# Design review: a nanobody against the ATP synthase epsilon chain

An exposed phenylalanine on a β-strand is the most distinctive residue of this site. Around it lie other nonpolar strand residues, an acidic residue close by, and a flexible, glycine-rich tail that ends in a tyrosine, a serine and an arginine. The target is the epsilon chain of ATP synthase from Eubacteriales, a subunit of the enzyme's rotating central stalk. The binder is a nanobody, a single antibody domain that makes contact mainly through three loops, CDR1 to CDR3.

Target sequence: MAELFTLRVVTPERVFCDEPVKMAELVTTEGQIGIYAGHVPTAAVVSPGILKIHWQDKVREASLMAGFIQILPETVTILAEAAEWPEEIKKQSSSAGGGYSR

Starting binder sequence: QVKLEESGGGSVQAGGSLRLSCAASGHLSKYFIMGWFRQVPGKEREGVARIISGTDYTWYADSVRDRFTISQDNAKNTVYLQMNSLKLEDTAIYYCTLRTLTANKPGEVELVWGQGTQVTVSS

Predicted starting complex, target first:
């Protein structure tokens, strides 16, 4: 039985993800990180990039804009400016909401 | 509890400029996102600009890009919105917002709204 943690990804417009997952990978300003259940408490700035989510039986990738992440042993929460699944990116209106800069 | 103190706003002719300020006080986490939403009466609130505390990451709505600039004084937990080249459609109530996560409620997003500041652009 794989140990799971709750991954919660919140944007100004929606809760993008709020599910038990096995592992998550994302990019921070200090590098790419992978998170499993029981990870030590950590906070970091999220850089624009790919969020890769591993459930028990599937893996998906999403685009993730800048934000920050709070890592706790059983709960990982990302506040991001935007997050989208691949099928959402194909819709032409996604660029109308705004943009970020560094 | 986090409190937001807003200032600035008022009336200006089209093409003019205004600067809004918002200072956060209280128990602040290391990371939070501050910015503004605006609301025209009878319409839904819309995001205007946001900045991630202590970083250069900013976000702007397309309708204000290149006219508005959000900035921060991180030592004072204060953000500023410089609004240039104002248009009639920028008339709205502007609400300062702060979003953050608290350590004592894992996964819970805290969202704080200011009282709102009227901005009126006339021809």
């Amino acid at each position: 039985m794989a140990e799971l943690f709750t991954l919660r990804v919140v944007t100004p417009e929606r809760v993008f993800c709020d599910e038990p997952v096995k592992m998550a990978e994302l990019v921070t300003t200090e590098g790419q990180i992978g998170i499993y259940a029981g990870h030590v408490p950590t906070a970091a700035v999220v850089s624009p990039g790919i969020l890769k989510i591993h459930w028990q039986d599937k893996v998906r990738e999403a685009s993730l804009m800048a934000g920050f992440i709070q890592i706790l042993p059983e709960t990982v929460t990302i506040l991001a400016e935007a997050a989208e699944w691949p099928e959402e990116i194909k819709k032409q209106s996604s660029s109308a909401g705004g943009g970020y800069s560094r | 509890q986090v409190k937001l103190e807003e200032s600035g706003g008022g009336s200006v002719q089209a093409g003019g400029s205004l600067r809004l300020s918002c200072a956060a006080s209280g128990h602040l986490s290391k990371y939070f996102i501050m910015g503004w939403f605006r609301q025209v009466p009878g319409k839904e609130r819309e995001g205007v600009a946001r900045i991630i505390s202590g970083t250069d990451y900013t976000w702007y709505a397309d309708s204000v890009r290149d006219r508005f600039t959000i900035s921060q004084d991180n030592a004072k937990n204060t953000v500023y919105l410089q609004m240039n080249s104002l248009k009639l459609e920028d008339t709205a109530i502007y609400y300062c917002t702060l979003r953050t996560l608290t350590a004592n409620k894992p996964g819970e997003v805290e969202l704080v709204w200011g009282q709102g500041t009227q901005v009126t652009v006339s021809s």

Residues are numbered sequentially along each chain. The phenylalanine is the target's F68, the acid is E81, and the tail residues are Y100, S101 and R102. At the start, the binder's Y31 and I33 (CDR1) and L101 (CDR3) all packed against F68. R50 (CDR2) and R99 (CDR3) paired with E81, while Y57 and T58 (CDR2) held the tail. P106, G107 and V109 (CDR3) ran along the strands.

Structures and binding outcomes alike were computed, and nothing here was measured. Whether any of these designs really binds is unknown. Each step was compared with the reference, the best design up to that point.

## Y to N at position 31

Binding of the target by this binder after Y to N at position 31 was predicted to have deteriorated, so the starting design remained the reference. Y31, in CDR1, had packed against the target's A43, A44, V45 and F68. N31 kept only F68, although the neighboring I33 picked up E81. Asparagine is smaller and more polar than tyrosine, which probably left this nonpolar patch less well covered.

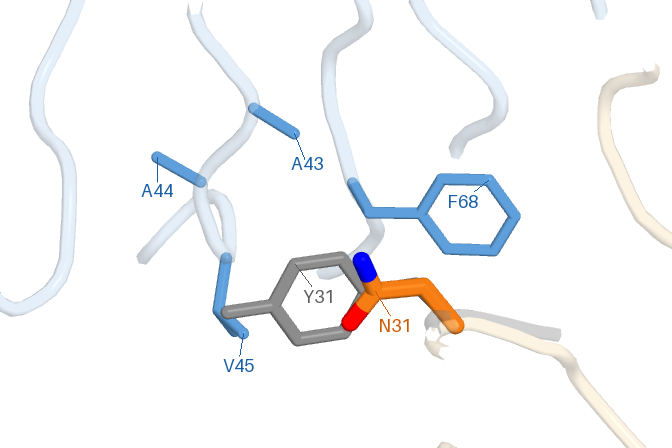
Close-up of Y to N at position 31, with the old side chain in gray, the new one in orange and the target's A43, A44, V45 and F68 in blue. Here and below, any dashes link polar atoms that lie close in one sampled model; the text counts only contacts that most of the models share.

## R to I at position 50

Once R to I at position 50 was introduced, the interaction between this binder and the target was predicted to weaken severely. The reference was unchanged. R50, in CDR2, had packed on the target's E81 and formed a salt bridge with it. With I50 the model no longer settled on a reliable placement, so there were no new contacts to read. Isoleucine carries no charge and could not replace the salt bridge, a likely part of the loss.

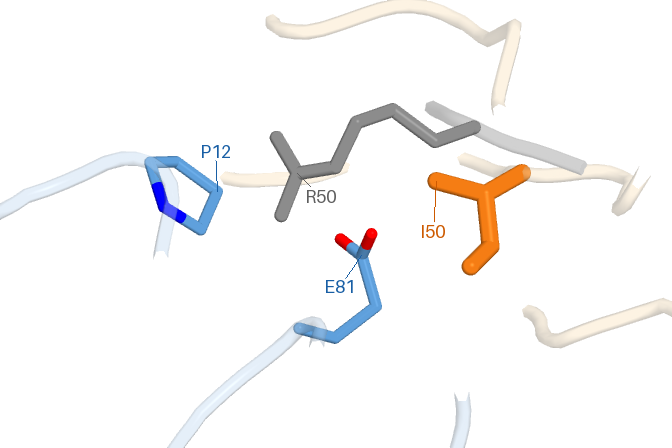
Close-up of R to I at position 50, with the target's P12 and E81.

## T to N at position 58

T to N at position 58 probably impaired binding, by the model's prediction, and the mutation was not carried forward. T58, in CDR2, had hydrogen-bonded to S101 in the target's tail, including a bond between the two backbones. N58 held no lasting contact with the target, and Y57 next to it lost V45, R102 and its hydrogen bond to S47. Asparagine is also polar, so polarity alone was evidently not enough; the weaker prediction probably reflects the looser hold on the tail.

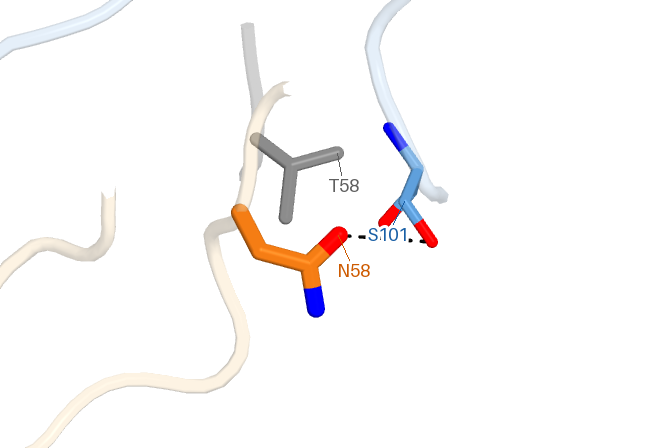
Close-up of T to N at position 58, with the target's S101.

## G to N at position 107

Binding of the target by this binder after G to N at position 107 was predicted to have deteriorated greatly, and the reference stood. G107, in CDR3, had used its backbone to hydrogen-bond to the target's R8. The N107 variant gave no dependable docked arrangement. Glycine has no side chain, so the added bulk of asparagine may not have been tolerated where the loop ran close to the strand.

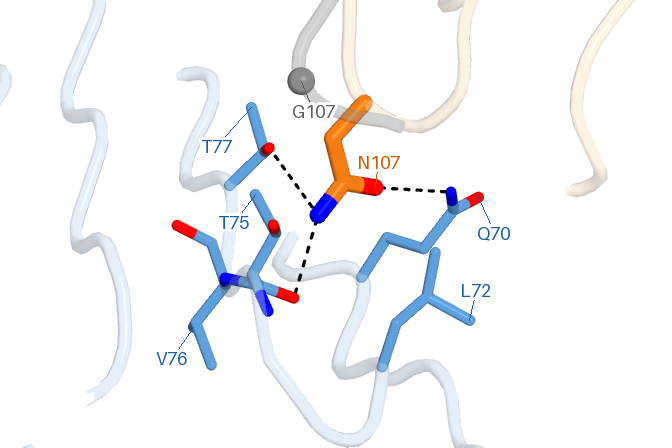
Close-up of G to N at position 107, with the target's Q70, L72, T75, V76 and T77.

## P to K at position 106

Once P to K at position 106 was introduced, the interaction between this binder and the target was predicted to weaken drastically. The reference again stayed as it was. P106, in CDR3, had packed on the target's L72 and T75. For K106 the predicted complex was too uncertain to interpret. Lysine puts a positive charge where a compact nonpolar residue had faced a leucine, which is a plausible reason for the drop.

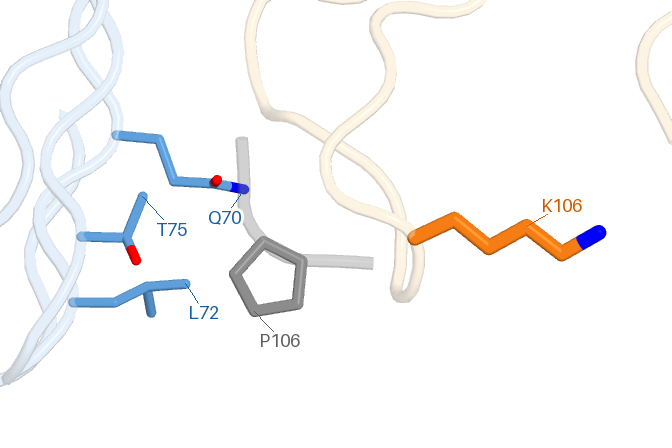
P to K at position 106, with the variant laid onto the earlier design's pose beside the target's Q70, L72 and T75.

## I to L at position 52

I to L at position 52 was predicted to strengthen binding, and L52 became part of the reference. I52, in CDR2, had packed on the target's A66 and G67. L52 kept both and added F68 and E81. Elsewhere, I33 gained L79 and the backbone of G107 gained a hydrogen bond to T77, while Y31 lost A44 and L101 lost F68. The two side chains are equally nonpolar and equal in size but differ in shape, and the leucine probably covered the area around F68 more fully.

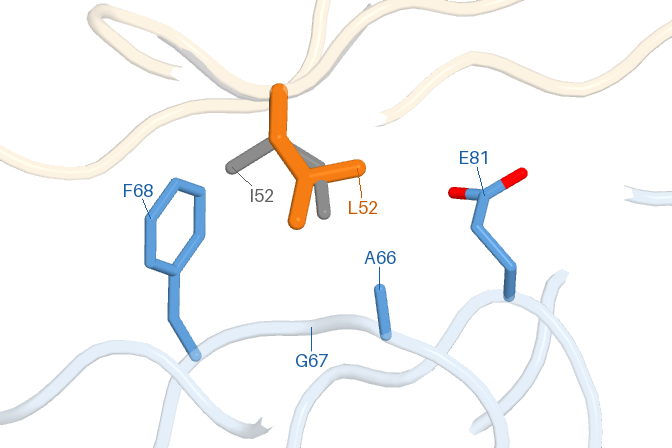
Close-up of I to L at position 52, with the target's A66, G67, F68 and E81.

## V to G at position 109

Binding of the target by this binder after V to G at position 109 was predicted to have deteriorated greatly compared with the L52 reference, which was kept. V109, near the end of CDR3, had packed on the target's V10 and L79. With G109 the binder could not be placed with confidence. Glycine offers no side chain to fill the space between those two nonpolar residues, and that gap probably contributed.

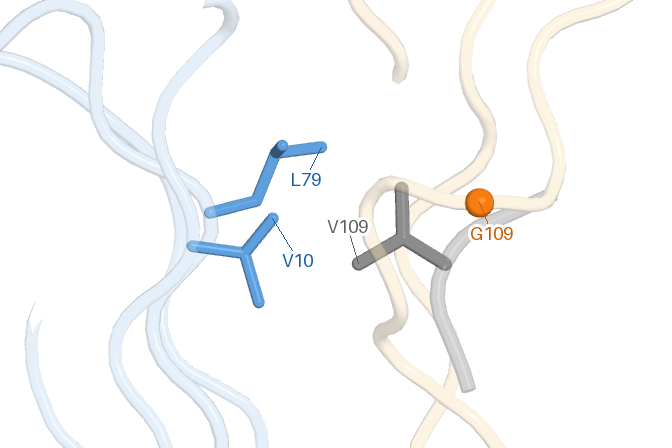
V to G at position 109, with the variant laid onto the earlier design's pose beside the target's V10 and L79.

## Y to W at position 57

Once Y to W at position 57 was introduced, the interaction between this binder and the target was predicted to weaken severely. The L52 design remained the reference. Y57, in CDR2, had packed on the target's V45, P48, A66 and R102 and hydrogen-bonded to S47. The W57 variant yielded no trustworthy interface. Tryptophan is aromatic too, so aromaticity was not sufficient; its larger size may have been too much for a spot already bordered on several sides.

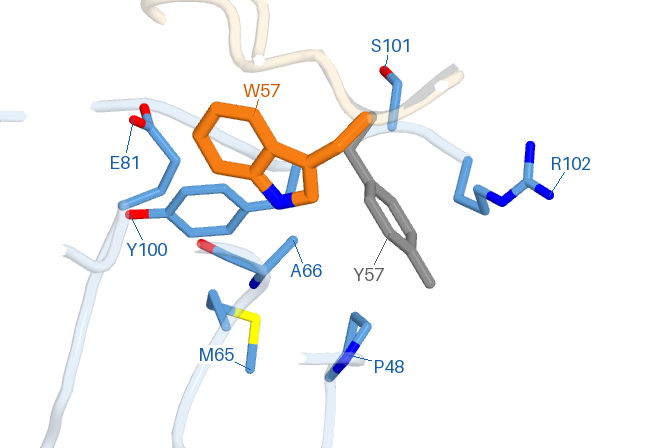
Y to W at position 57, with the variant laid onto the earlier design's pose beside the target's P48, M65, A66, E81, Y100, S101 and R102.

## F to I at position 32

F to I at position 32 was predicted to impair binding, and F32 was retained. This CDR1 residue had only a marginal contact with the target's F68, and I32 had the same. Around it, Y31 lost V45 while L101 gained F68. The contacts do not account for the result, since one was lost and another gained. An effect on the shape of CDR1 is possible but was not shown.

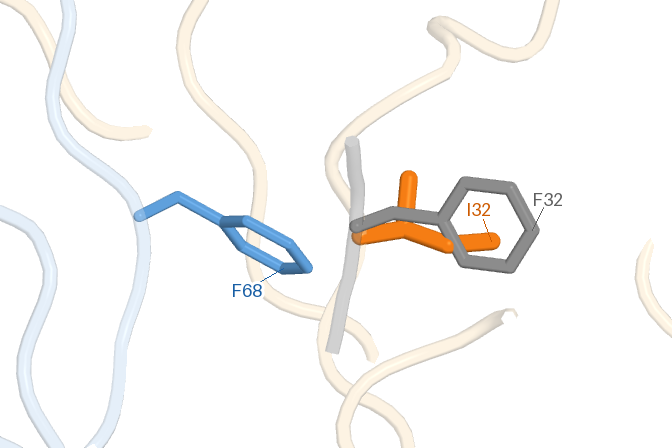
Close-up of F to I at position 32, with the target's F68.

## T to S at position 100

Binding of the target by this binder after T to S at position 100 was predicted to have deteriorated greatly, leaving the reference in place. T100, in CDR3, had only grazed the target's L79. With S100 the model lost its confident placement of the binder. Serine is threonine without one methyl group, and so slight a contact does not explain so large a drop.

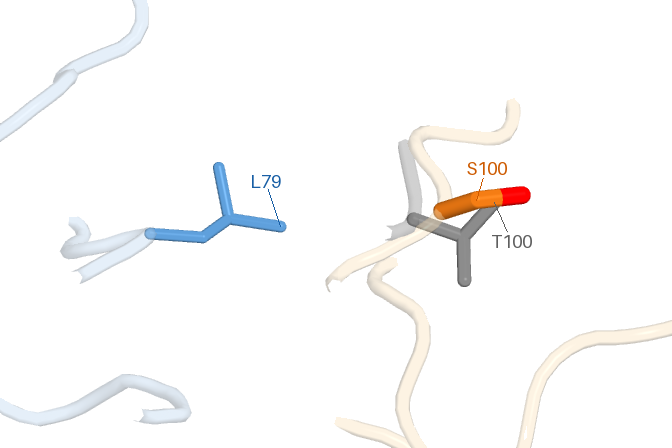
T to S at position 100, with the variant laid onto the earlier design's pose beside the target's L79.

## V to A at position 109

Once V to A at position 109 was introduced, the interaction between this binder and the target was predicted to weaken drastically, and V109 stayed. The reference valine packed on the target's V10 and L79, whereas A109 left no interface firm enough to describe. Alanine is nonpolar but smaller than valine. Together with the glycine variant, this suggests that the position needs side-chain volume as well as nonpolar character.

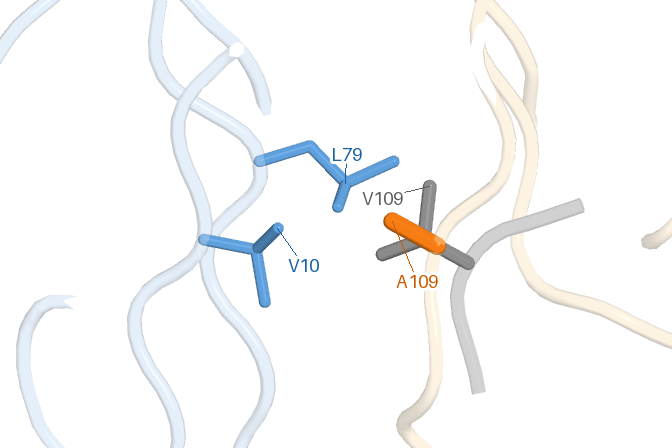
Close-up of V to A at position 109, with the target's V10 and L79.

## R to K at position 99

R to K at position 99 was predicted to impair binding, and the reference kept its arginine. In that reference R99, in CDR3, packed on the target's P12 and L79. K99 kept both, added T11 and hydrogen-bonded to the backbone of T11. F37, a framework residue, gained P12 and E13, and I33 gained A80. Against that, Y31 lost V45, I33 lost F68 and R50 lost its packing on E81. Retaining the positive charge was not enough, and the losses elsewhere may have outweighed the local gains.

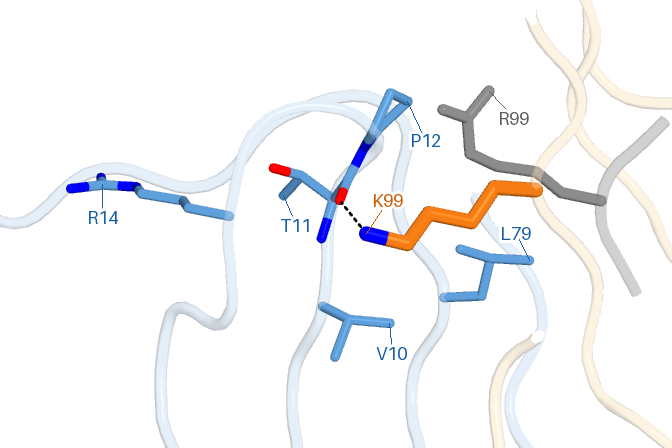
Close-up of R to K at position 99, with the target's V10, T11, P12, R14 and L79.

## S to G at position 53

Binding of the target by this binder after S to G at position 53 was predicted to have deteriorated, so S53 was kept. This CDR2 residue had a marginal contact with the target's F68 before and after. The changes came elsewhere: Y31 lost V45 and L101 lost Q70. Glycine makes a loop more flexible, which may have loosened CDR2, though the contacts do not establish it.

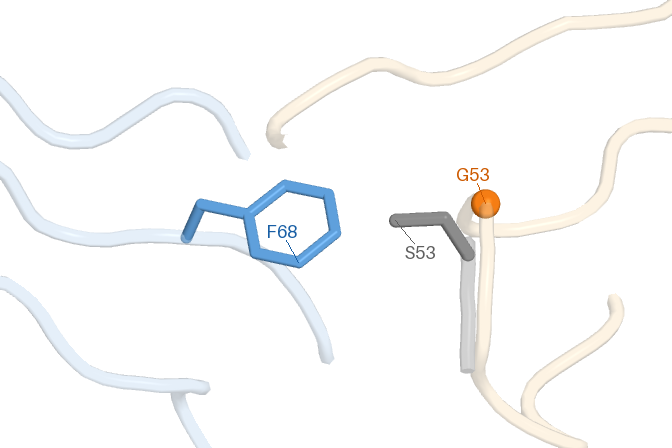
Close-up of S to G at position 53, with the target's F68.

## L to Q at position 101

Once L to Q at position 101 was introduced, the interaction between this binder and the target was predicted to weaken severely. The reference did not change. L101, in CDR3, had packed on the target's Q70, T77 and L79. Q101 kept all three and hydrogen-bonded to the backbone of T77, but I33 lost L79, Y57 lost R102 and T58 lost its backbone bond with S101. A polar side chain probably suited this largely nonpolar area poorly, despite the added bond.

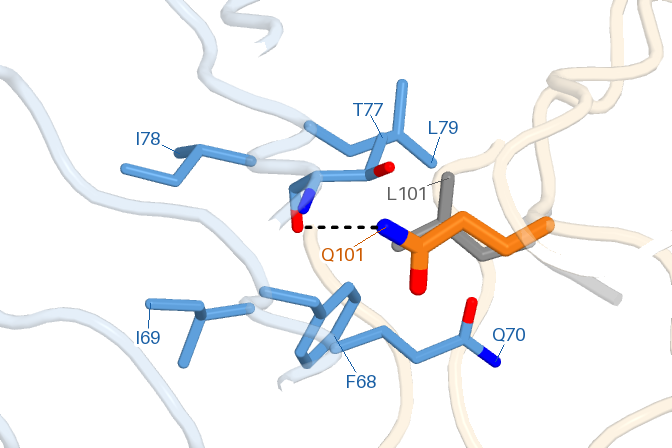
Close-up of L to Q at position 101, with the target's F68, I69, Q70, T77, I78 and L79.

## L to P at position 101

L to P at position 101 was predicted to impair binding, and L101 remained in the reference. P101 still packed on the target's Q70 and L79 but lost T77, while D62 in the framework gained G97. Proline is nonpolar, but it is shorter than leucine and rigid, so it probably covered less of the strand.

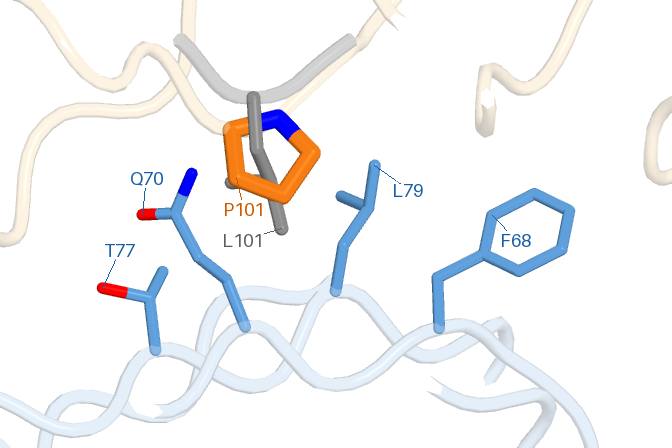
Close-up of L to P at position 101, with the target's F68, Q70, T77 and L79.

## L to M at position 101

Binding of the target by this binder after L to M at position 101 was predicted to have improved, and M101 joined L52 in the reference. M101 kept L101's contacts with the target's Q70, T77 and L79 and added F68 and I69. Methionine is long, flexible and nonpolar, which probably let it cover more of this surface than leucine, without the polarity of glutamine or the stiffness of proline.

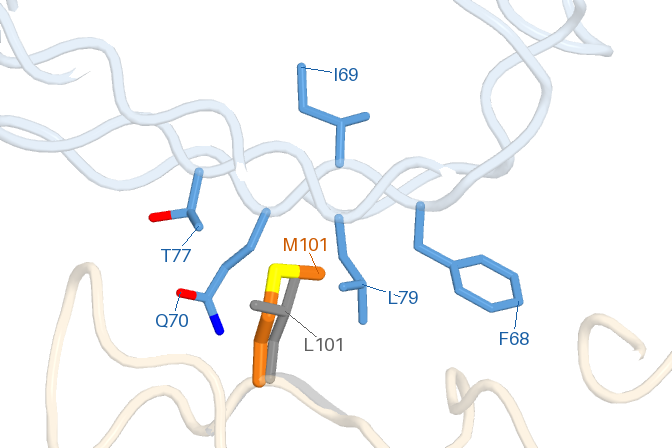
Close-up of L to M at position 101, with the target's F68, I69, Q70, T77 and L79.

## R to L at position 99

Once R to L at position 99 was introduced, the interaction between this binder and the target was predicted to strengthen, and L99 was carried forward with L52 and M101. R99 had packed on the target's P12 and L79; L99 kept both and added V10 and T11. I33 gained A80, and F37 gained P12 and E13. The costs were Y31's contact with V45, T55's contact with V45 and R50's salt bridge with E81. An uncharged, nonpolar side chain probably suited this surface better than either arginine or lysine. The F37 gains also appeared with K99, so they cannot explain the difference by themselves.

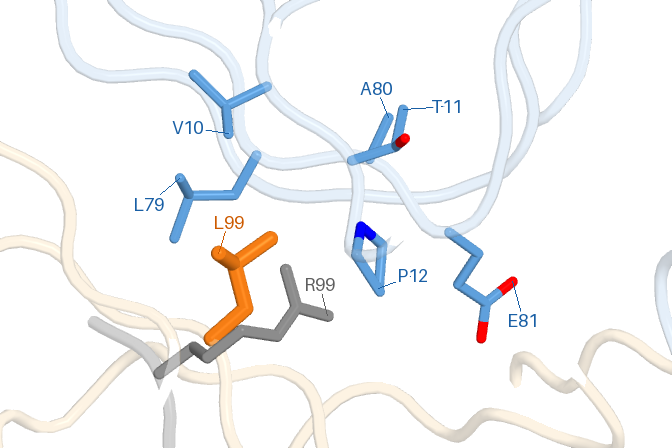
Close-up of R to L at position 99, with the target's V10, T11, P12, L79, A80 and E81.

## The final design

The last reference, carrying L52, L99 and M101, was the best design overall and was predicted to bind far better than the starting one. In its model R50 formed a salt bridge with the target's E13 and still hydrogen-bonded to the backbone of E81.

Final binder sequence: QVKLEESGGGSVQAGGSLRLSCAASGHLSKYFIMGWFRQVPGKEREGVARILSGTDYTWYADSVRDRFTISQDNAKNTVYLQMNSLKLEDTAIYYCTLLTMTANKPGEVELVWGQGTQVTVSS

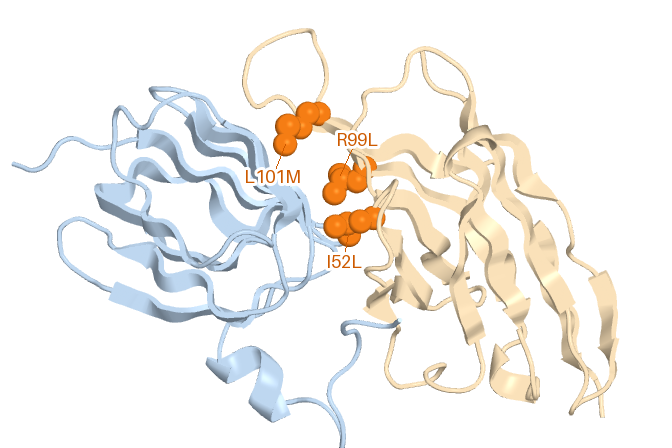
The whole final complex, with the target in pale blue, the binder in pale orange and the side chains that differ from the start as orange spheres.

## What this target wants from a binder

The predictions favor a nonpolar center that covers the target's F68 and L79 and reaches V10, T11 and P12. At position 101 they favor a long, flexible, nonpolar side chain: methionine over leucine, with proline and glutamine both weaker. At 99 they favor leucine over arginine and lysine, and at 52 leucine over isoleucine. Valine at 109 looks hard to shrink, since alanine and glycine were both predicted to fare far worse.

Around that center, the predictions favor a positive charge at 50, facing the acids E13 and E81, although only isoleucine was tried there. They also favor tyrosine at 31 and 57, with tryptophan at 57 a poor substitute, and threonine at 58 to hold the tail at S101. Proline at 106 and glycine at 107 were each preferred to the single alternative tested, a charged residue and a bulkier one.

The mutations to avoid, by these predictions, are those that put polarity or charge against the nonpolar strands, or trim side chains that fill space there. An extra hydrogen bond did not rescue Q101 or K99. F32, S53 and T100 also seem best left alone, though their few contacts do not say why.